Shaping a nanobody against ribosomal protein uS17

This site on the bacterial small ribosomal subunit protein uS17 poses a mixed chemical problem. Greasy side chains lie among charged and polar ones, mostly on loops, and a binder must cover the former without stranding the latter away from water or a partner. All structures and effects on binding here come from computer prediction, and none from measurement.

Target sequence: MERNSRKVIIGNVVSNKMDKTIVVEVATFVSHPLYKKQMKKTTKFKAHDENNECLIGDRVKIMETRPLSREKRWRLVEILERVK

Starting nanobody: QVQLQESGGGLVQAGGSLRLSCAASGSTDYIGNEGWYRQAPGKEREFVAAIKSSGRTIYADSVKGRFTISRDNAKNTVYLQMNSLKPEDTAVYYCAVVQTRYGILRYWGQGTQVTVSS

Backbone model:
Amino acid sequence: MERNSRKVIIGNVVSNKMDKTIVVEVATFVSHPLYKKQMKKTTKFKAHDENNECLIGDRVKIMETRPLSREKRWRLVEILERVK
Amino acid sequence: QVQLQESGGGLVQAGGSLRLSCAASGSTDYIGNEGWYRQAPGKEREFVAAIKSSGRTIYADSVKGRFTISRDNAKNTVYLQMNSLKPEDTAVYYCAVVQTRYGILRYWGQGTQVTVSS
Repeated sequence: MERNSRKVIIGNVVSNKMDKTIVVEVATFVSHPLYKKQMKKTTKFKAHDENNECLIGDRVKIMETRPLSREKRWRLVEILERVK
Repeated sequence: QVQLQESGGGLVQAGGSLRLSCAASGSTDYIGNEGWYRQAPGKEREFVAAIKSSGRTIYADSVKGRFTISRDNAKNTVYLQMNSLKPEDTAVYYCAVVQTRYGILRYWGQGTQVTVSS
């Protein structure tokens, strides 16, 4: 069903300064045959953190949602690993 | 560079209280998370409590209701008030901060021993 196709992504919290808002950085690695090594690509997403529970460095799962603000289209699902 | 110095550890009987302090010095601007971790013998270092730059606090489930983190901005000092101490709280307690000026940098204190006797 269409509601079951919402994207879920995993990344690291890089900012938690704003109330109920985190910035999550997601890294992917792309192999390039001519370079013979992986190249890192990163993207940042704003996500809603209703309970203000995330710390910078936390590894989190976020899910796509309807826009909650101009830039906020994701929400926190869970903290997978607390920053050490 | 941020330097952290913990103090306030010691020996206390179960049910007792201690207050830990973490004084920060050096380049203390752009501090994000400030918090406490602990490591018991033979165990991994674990999260205890943190305070965000906004002043909001976060606690591990095992210490909620017993421990309180607070901050004195004038002294660049973070406190951990530990009440109703249990033998399982015995550990080396570490202060840690995240600085975000040039990426995400993590700084640790040297640790202070807390021992709770039954």

Numbering runs sequentially along each chain, without an antibody scheme. Swaps always name binder residues, and target residues are marked as such. Each round modifies the reference, the best design so far, within its binding loops, CDR1 to CDR3.

Problem 1. Tyr30Asn/Lys52Tyr changes a CDR1 tyrosine with no lasting contact and a CDR2 lysine that rests on target Asn16 and hydrogen-bonds to the backbone of target Asn52. Does it improve predicted binding, or is it a liability?

Solution. It is a large predicted liability, with no reliable bound structure. Tyrosine may fit this polar spot poorly, though either swap could be responsible.

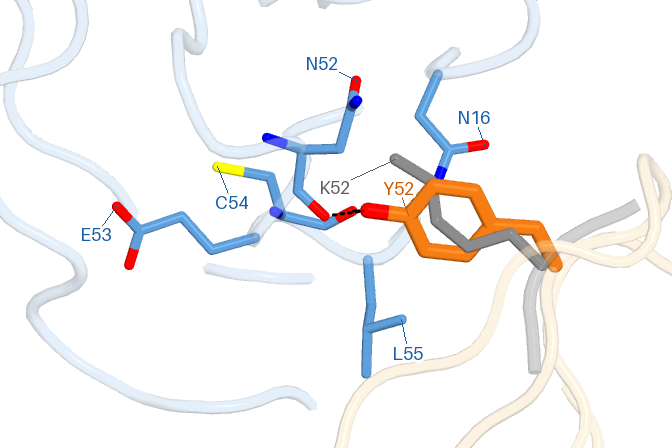
Lys52Tyr is shown near target Asn16 and Asn52, with the old side chain gray, the new one orange and target residues blue. Each close-up shows one of several predicted models, with close polar atoms joined by dashes; only those that persist from model to model count as bonds in the text.

Problem 2. In CDR2, Arg56 forms a salt bridge with target Asp19 and touches target Asn52, while Ile58 lies against target Glu53 and Leu55. Suppose someone swaps in Arg56Ser/Ile58Phe. Is that an upgrade?

Solution. No, it is a predicted downgrade, and the binder's placement becomes uncertain. Serine cannot keep the salt bridge, and phenylalanine may crowd its neighbors.

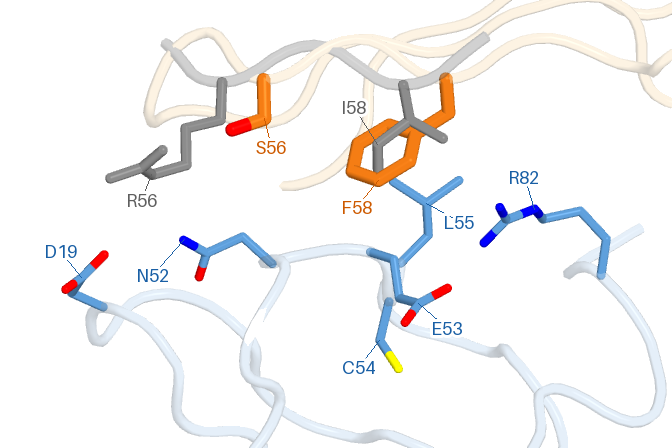
Arg56Ser and Ile58Phe are shown with target Asp19, Glu53 and Leu55.

Problem 3. Asn33 in CDR1 touches target Leu55 and Ile56, hydrogen-bonding to the latter's backbone and to target Asn16. Thr100 in CDR3 also meets target Ile56. Were the binder to carry Asn33Tyr/Thr100Val, how would it fare?

Solution. Likely far worse than the reference. No dependable complex emerges, perhaps because a bulky ring cannot reproduce the amide's hydrogen bonding.

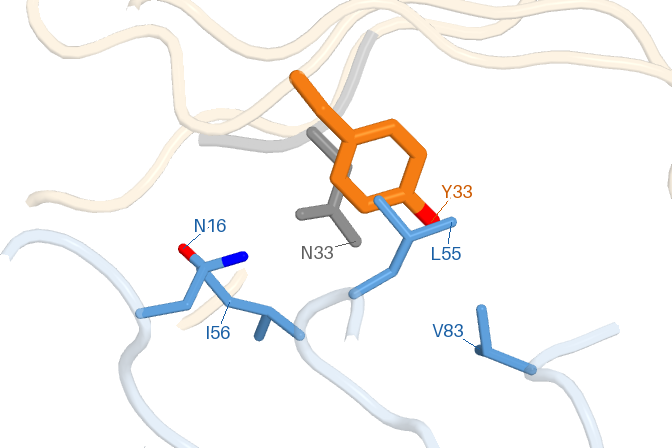
Asn33Tyr is shown with target Asn16, Leu55 and Ile56.

Problem 4. Ser53 in CDR2 grazes target Lys17, and Ile58 contacts target Glu53 and Leu55. What happens to binding in the Ser53Tyr/Ile58Leu variant?

Solution. It is predicted to stay put, so the reference stands. Tyrosine still only grazes target Lys17, leucine keeps isoleucine's partners, and binder Lys52 gains contact with target Leu55. One aliphatic side chain apparently substitutes for another.

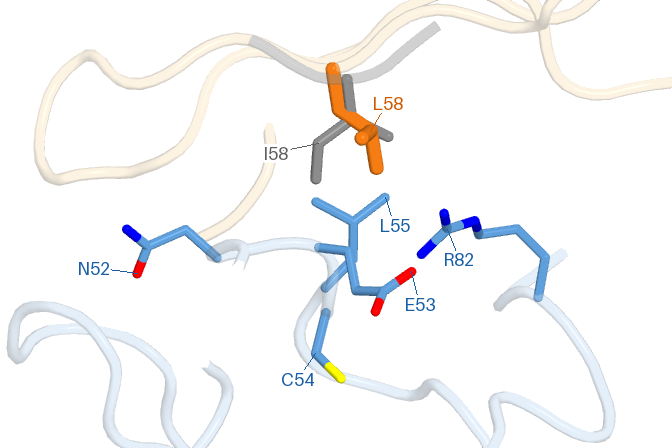
Ile58Leu is shown with target Glu53, Leu55 and Arg82.

Problem 5. Gly32 in CDR1 brushes target Ile56, Asn33 bonds to that residue's backbone, and Ile58 leans on target Leu55. If I introduce Gly32Val/Asn33Gly/Ile58Leu, does binding go down?

Solution. Yes, predicted binding drops steeply, leaving no clear docking position. Since round 4 tolerates Leu58, suspicion falls on the CDR1 pair, which removes a hydrogen-bonding amide and may reshape the loop.

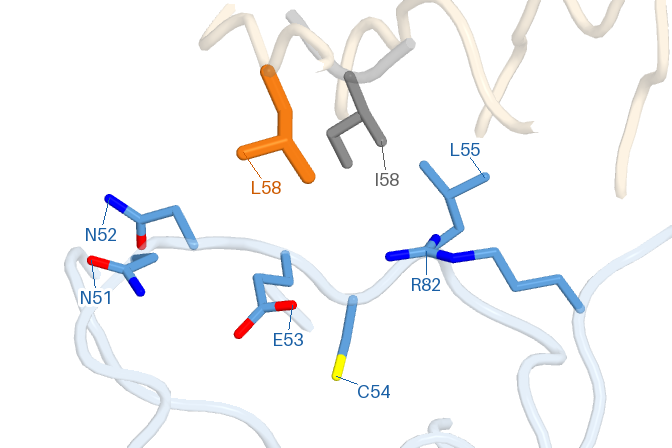
Ile58Leu is shown amid target Asn52, Glu53 and Leu55.

Problem 6. Ala50 in CDR2 sits against target Leu55, while Gly32 hardly reaches target Ile56. True or false: relative to the reference, Gly32Val/Ala50Leu would favor binding.

Solution. False; it is expected to disfavor binding strongly, and the modelled complex is unreliable. There may be too little room for leucine, although Val32, shared with round 5, is also suspect.

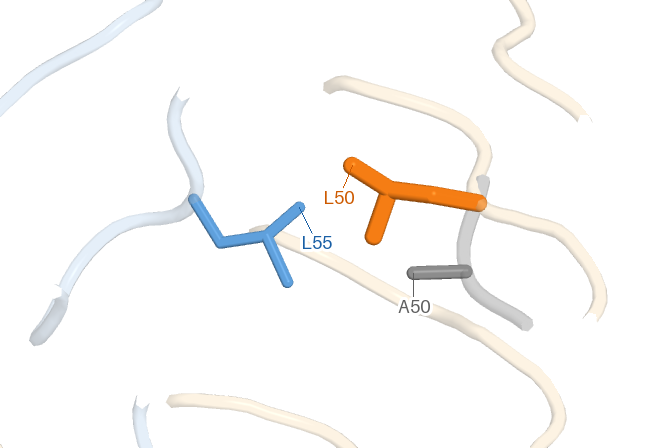
Ala50Leu is shown beside target Leu55.

Problem 7. Asn33Tyr/Ser53Asp/Arg56Val replaces the amide bonded to target Asn16 and Ile56, the serine near target Lys17 and the arginine paired with target Asp19. Does it improve binding, or is it a liability?

Solution. It is a predicted liability, without a trustworthy bound arrangement. Giving up both the amide and the salt bridge plausibly outweighs any attraction between aspartate and target Lys17.

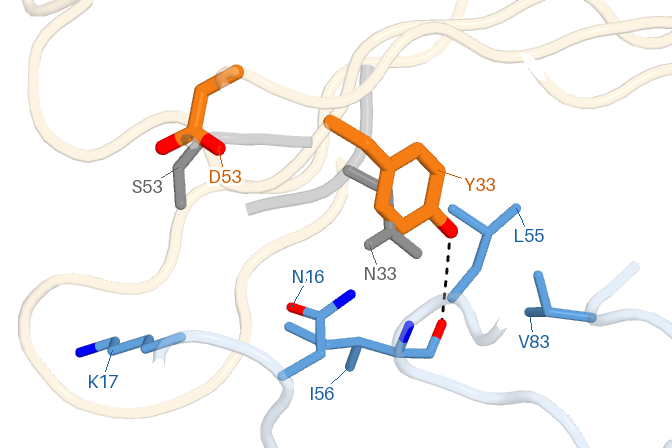
Asn33Tyr and Ser53Asp are shown with target Asn16, Lys17 and Ile56.

Problem 8. Thr100 rests on target Ile56, Gly32 skims it, and Ser53 skims target Lys17. Suppose someone swaps in Gly32Leu/Ser53Thr/Thr100Phe. Is that an upgrade?

Solution. No, it is a large computed downgrade, and the binder finds no convincing position. Two bigger side chains may overcrowd target Ile56.

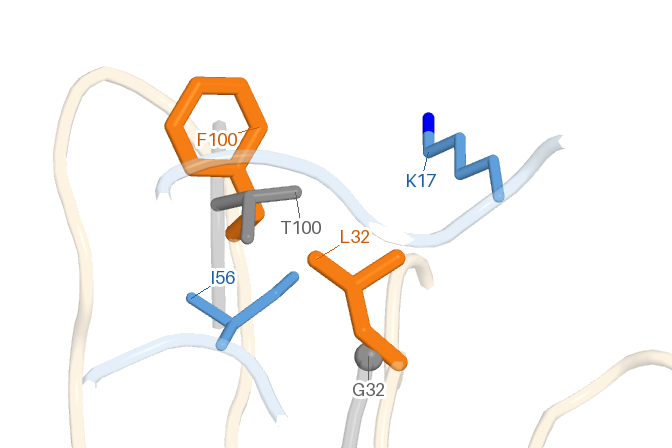
Gly32Leu and Thr100Phe are shown with target Lys17 and Ile56.

Problem 9. Gly32 and Ser53 lightly touch target Ile56 and Lys17 respectively, and Ile58 covers target Glu53 and Leu55. How would a binder carrying Gly32Met/Ser53Trp/Ile58Arg fare?

Solution. It is predicted to fare far worse than the reference. With no credible structure to inspect, added bulk and a charge beside target Leu55 are only possible causes.

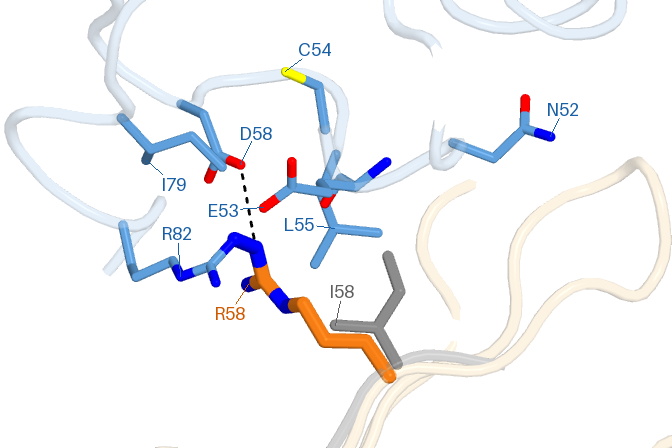
Ile58Arg is shown with target Glu53, Leu55 and Arg82.

Problem 10. Asn33 hydrogen-bonds to target Asn16 and to the backbone of target Ile56, a residue that Thr100 also contacts. What happens to binding in the Asn33Gln/Thr100Val variant?

Solution. Predicted binding stays put, and neither swap is kept. Glutamine loses the bond to target Asn16 but retains the backbone bond and the packing on target Leu55 and Ile56, while valine only brushes the latter. Round 3 differs solely by having tyrosine at position 33, which pins that loss on the ring and suggests that an amide suits this spot.

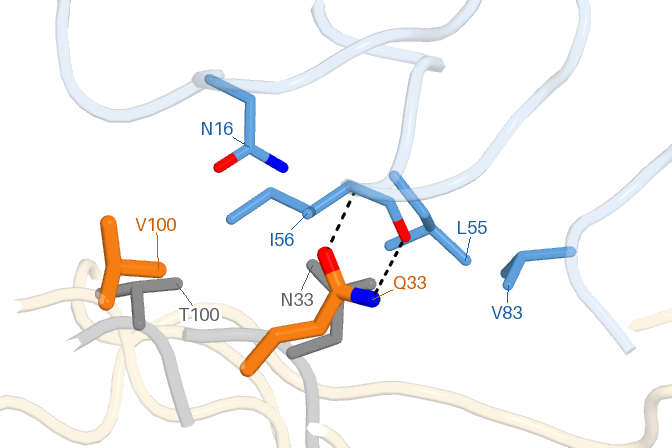
Asn33Gln and Thr100Val are shown with target Asn16, Leu55 and Ile56.

Problem 11. Ala50 meets target Leu55, Lys52 engages target Asn16 and Asn52, and Val98 in CDR3 touches target Ile56. If I introduce Ala50Ser/Lys52Met/Val98Met, does binding go down?

Solution. Yes, it drops sharply in the prediction, and the interface is unresolved. Methionine cannot supply lysine's hydrogen bond, but the other swaps may also disturb nonpolar packing.

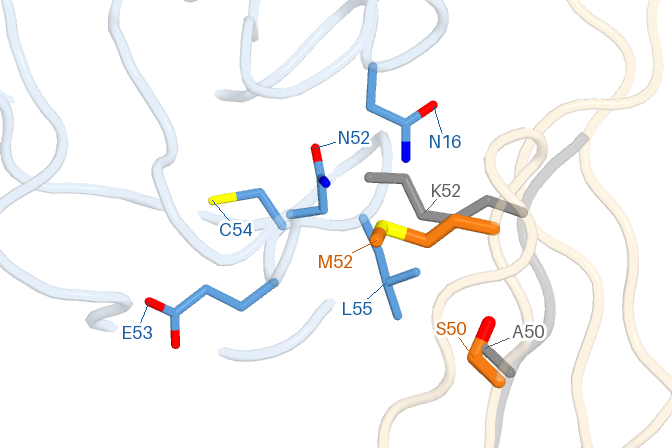
Lys52Met and Ala50Ser are shown with target Asn16, Asn52 and Leu55.

Problem 12. Arg106 in CDR3 lies on target Val83 and bonds to the backbone of target Lys84. Ser53 grazes target Lys17, and Ile58 contacts target Glu53 and Leu55. True or false: Ser53Gln/Ile58Ser/Arg106Ile would favor binding.

Solution. False; it is predicted to disfavor binding. Gln53 reaches target Lys17 and Ile106 meets target Val83 and Lys84, but Ser58 lets go of target Leu55. The binder's framework residues Tyr37 and Trp108 also lose target Val83 and Lys84 respectively. These losses seem to outweigh the packing gained elsewhere.

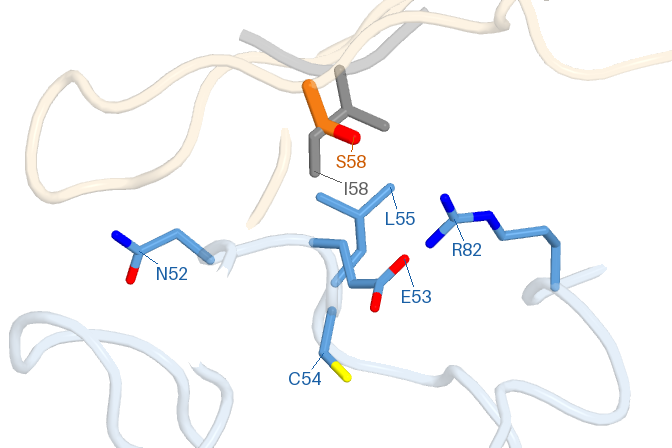
Ile58Ser is shown with target Glu53, Leu55 and Arg82.

Problem 13. Asn33Tyr/Lys52Leu/Arg56Lys alters the residues bonded to the backbones of target Ile56 and Asn52, along with the partner of target Asp19. Does it improve binding, or is it a liability?

Solution. It is a severe predicted liability, with no settled binding geometry. Lysine preserves the charge at position 56, so the lost hydrogen-bonding groups at 33 and 52 are the likelier cause.

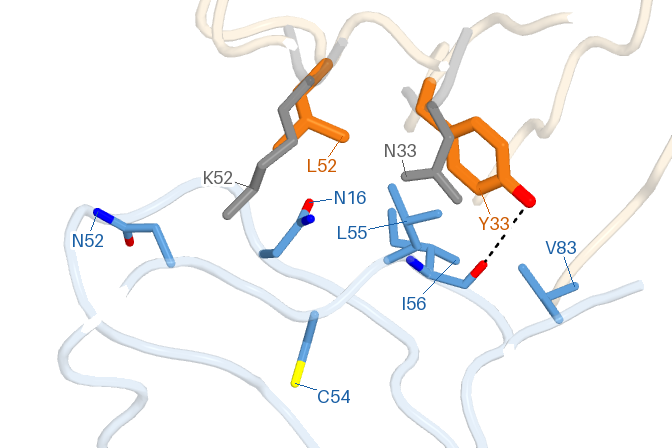
Asn33Tyr and Lys52Leu are shown with target Asn16, Asn52 and Ile56.

Problem 14. Gly32 scarcely meets target Ile56, while Arg106 holds target Val83 and the backbone of target Lys84. Suppose someone swaps in Gly32Pro/Arg106Trp. Is that an upgrade?

Solution. No, the prediction is more of a wash, and the reference stays. Proline settles against target Ile56 and tryptophan against target Val83, but the bond to target Lys84 goes, as do contacts from binder Tyr37 and Trp108. Gains and losses may cancel.

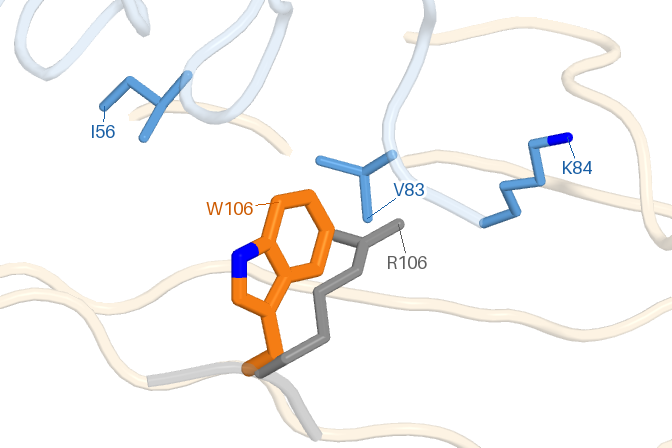
Arg106Trp is shown with target Ile56, Val83 and Lys84.

Problem 15. Asn33 hydrogen-bonds to target Asn16, while Lys52 rests on that residue and bonds to the backbone of target Asn52. Were the binder to carry Asn33Gln/Lys52Asn, how would it fare?

Solution. It is predicted to fare better, and becomes the reference. Gln33 behaves as in round 10, while binder Asn52 hydrogen-bonds to both the side chain and backbone of target Asn16. Binder Ser54 and Arg56 gain bonds to the backbone of target Lys17, although binder Tyr37, Ala50 and Val98 lose packing. The shorter residue at 52 may let CDR2 draw closer, but it is not tested without Gln33.

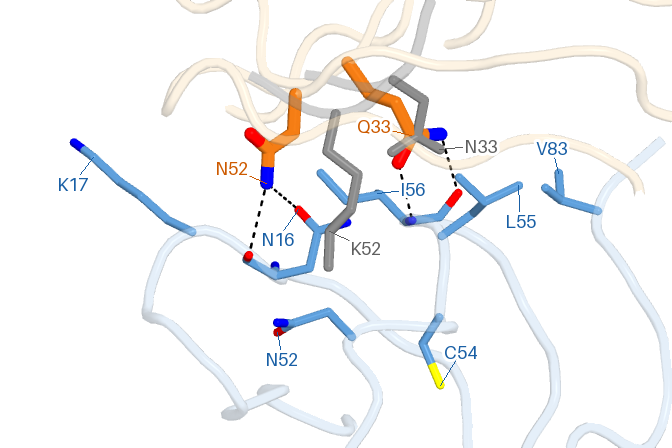
Asn33Gln and Lys52Asn are shown with target Asn16, Lys17 and Ile56.

Problem 16. Ile58 still lies against target Glu53 and Leu55, and Thr100 against target Ile56. What happens to binding in the Ile58Val/Thr100Val variant?

Solution. Predicted binding goes up, and both swaps carry forward. Val58 keeps the same partners, Val100 just grazes target Val14 and Ile56, and binder Ala50 regains target Leu55. The fit may be snugger, but these contacts do not clearly explain the gain.

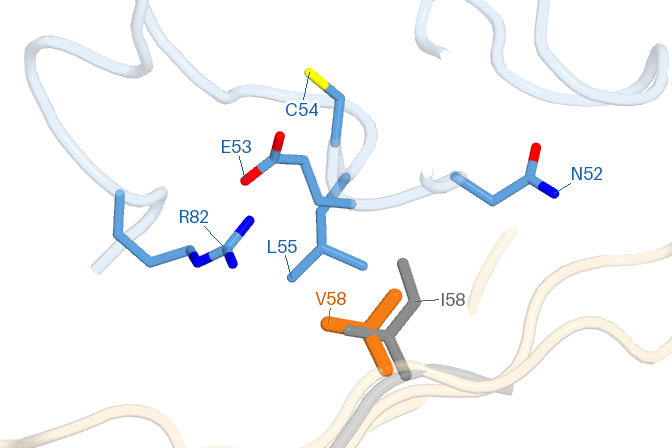
Ile58Val is shown with target Glu53, Leu55 and Arg82.

Problem 17. Gly32 brushes target Ile56, and Ile104 in CDR3 covers target Val14 and Ile56. Arg106 touches target Val83 and now bonds to the backbone of target Ile56. If I introduce Gly32Glu/Ile104Val/Arg106Phe, does binding go down?

Solution. No, it is predicted to go up, and all three swaps are kept. Glu32 forms a salt bridge with target Lys17, Val104 retains isoleucine's partners, and Phe106 lies across target Gly57 and Val83. Binder Val100 also closes onto target Ile56. Charge pairing and nonpolar cover plausibly both help, though their shares cannot be separated.

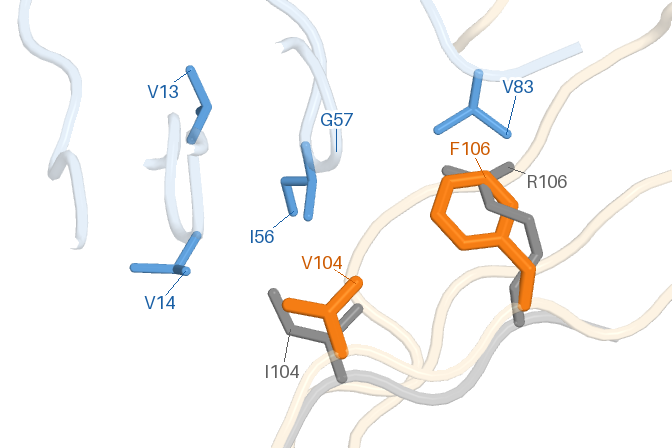
Ile104Val and Arg106Phe are shown with target Val14, Ile56, Gly57 and Val83.

The best design overall carries Gly32Glu/Asn33Gln/Lys52Asn/Ile58Val/Thr100Val/Ile104Val/Arg106Phe. It is predicted to bind far better than the start, with a confidently modelled interface.

Final sequence: QVQLQESGGGLVQAGGSLRLSCAASGSTDYIEQEGWYRQAPGKEREFVAAINSSGRTVYADSVKGRFTISRDNAKNTVYLQMNSLKPEDTAVYYCAVVQVRYGVLFYWGQGTQVTVSS

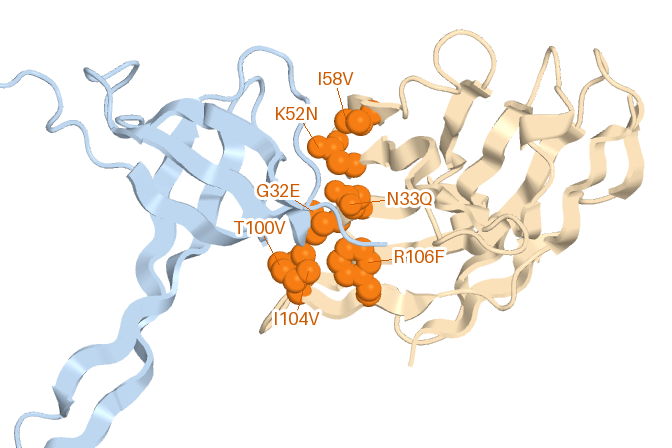
The final complex is shown with the target pale blue, the binder pale orange and side chains that differ from the start as orange spheres.

The predictions favor compact nonpolar side chains around target Leu55 and Ile56. Binder Ala50 and Val58 join framework Phe47 on the first, and valines at 98, 100 and 104 surround the second. Toward the target's C terminus, binder Phe106, Trp108 and Tyr37 provide aromatic cover for target Val83 and Lys84.

On the polar side, they favor amides at binder positions 33 and 52, bonding to the backbone of target Ile56 and to target Asn16. Complementary charges complete the site, with binder Glu32, Arg56 and Glu44 paired to target Lys17, Asp19 and Lys84 respectively.

The clearest thing to avoid is tyrosine at binder position 33. On evidence from combined swaps only, the predictions also disfavor glycine at 33, tyrosine or greasy residues at 52, replacing Arg56, phenylalanine, arginine or serine at 58, and valine, leucine or methionine at 32.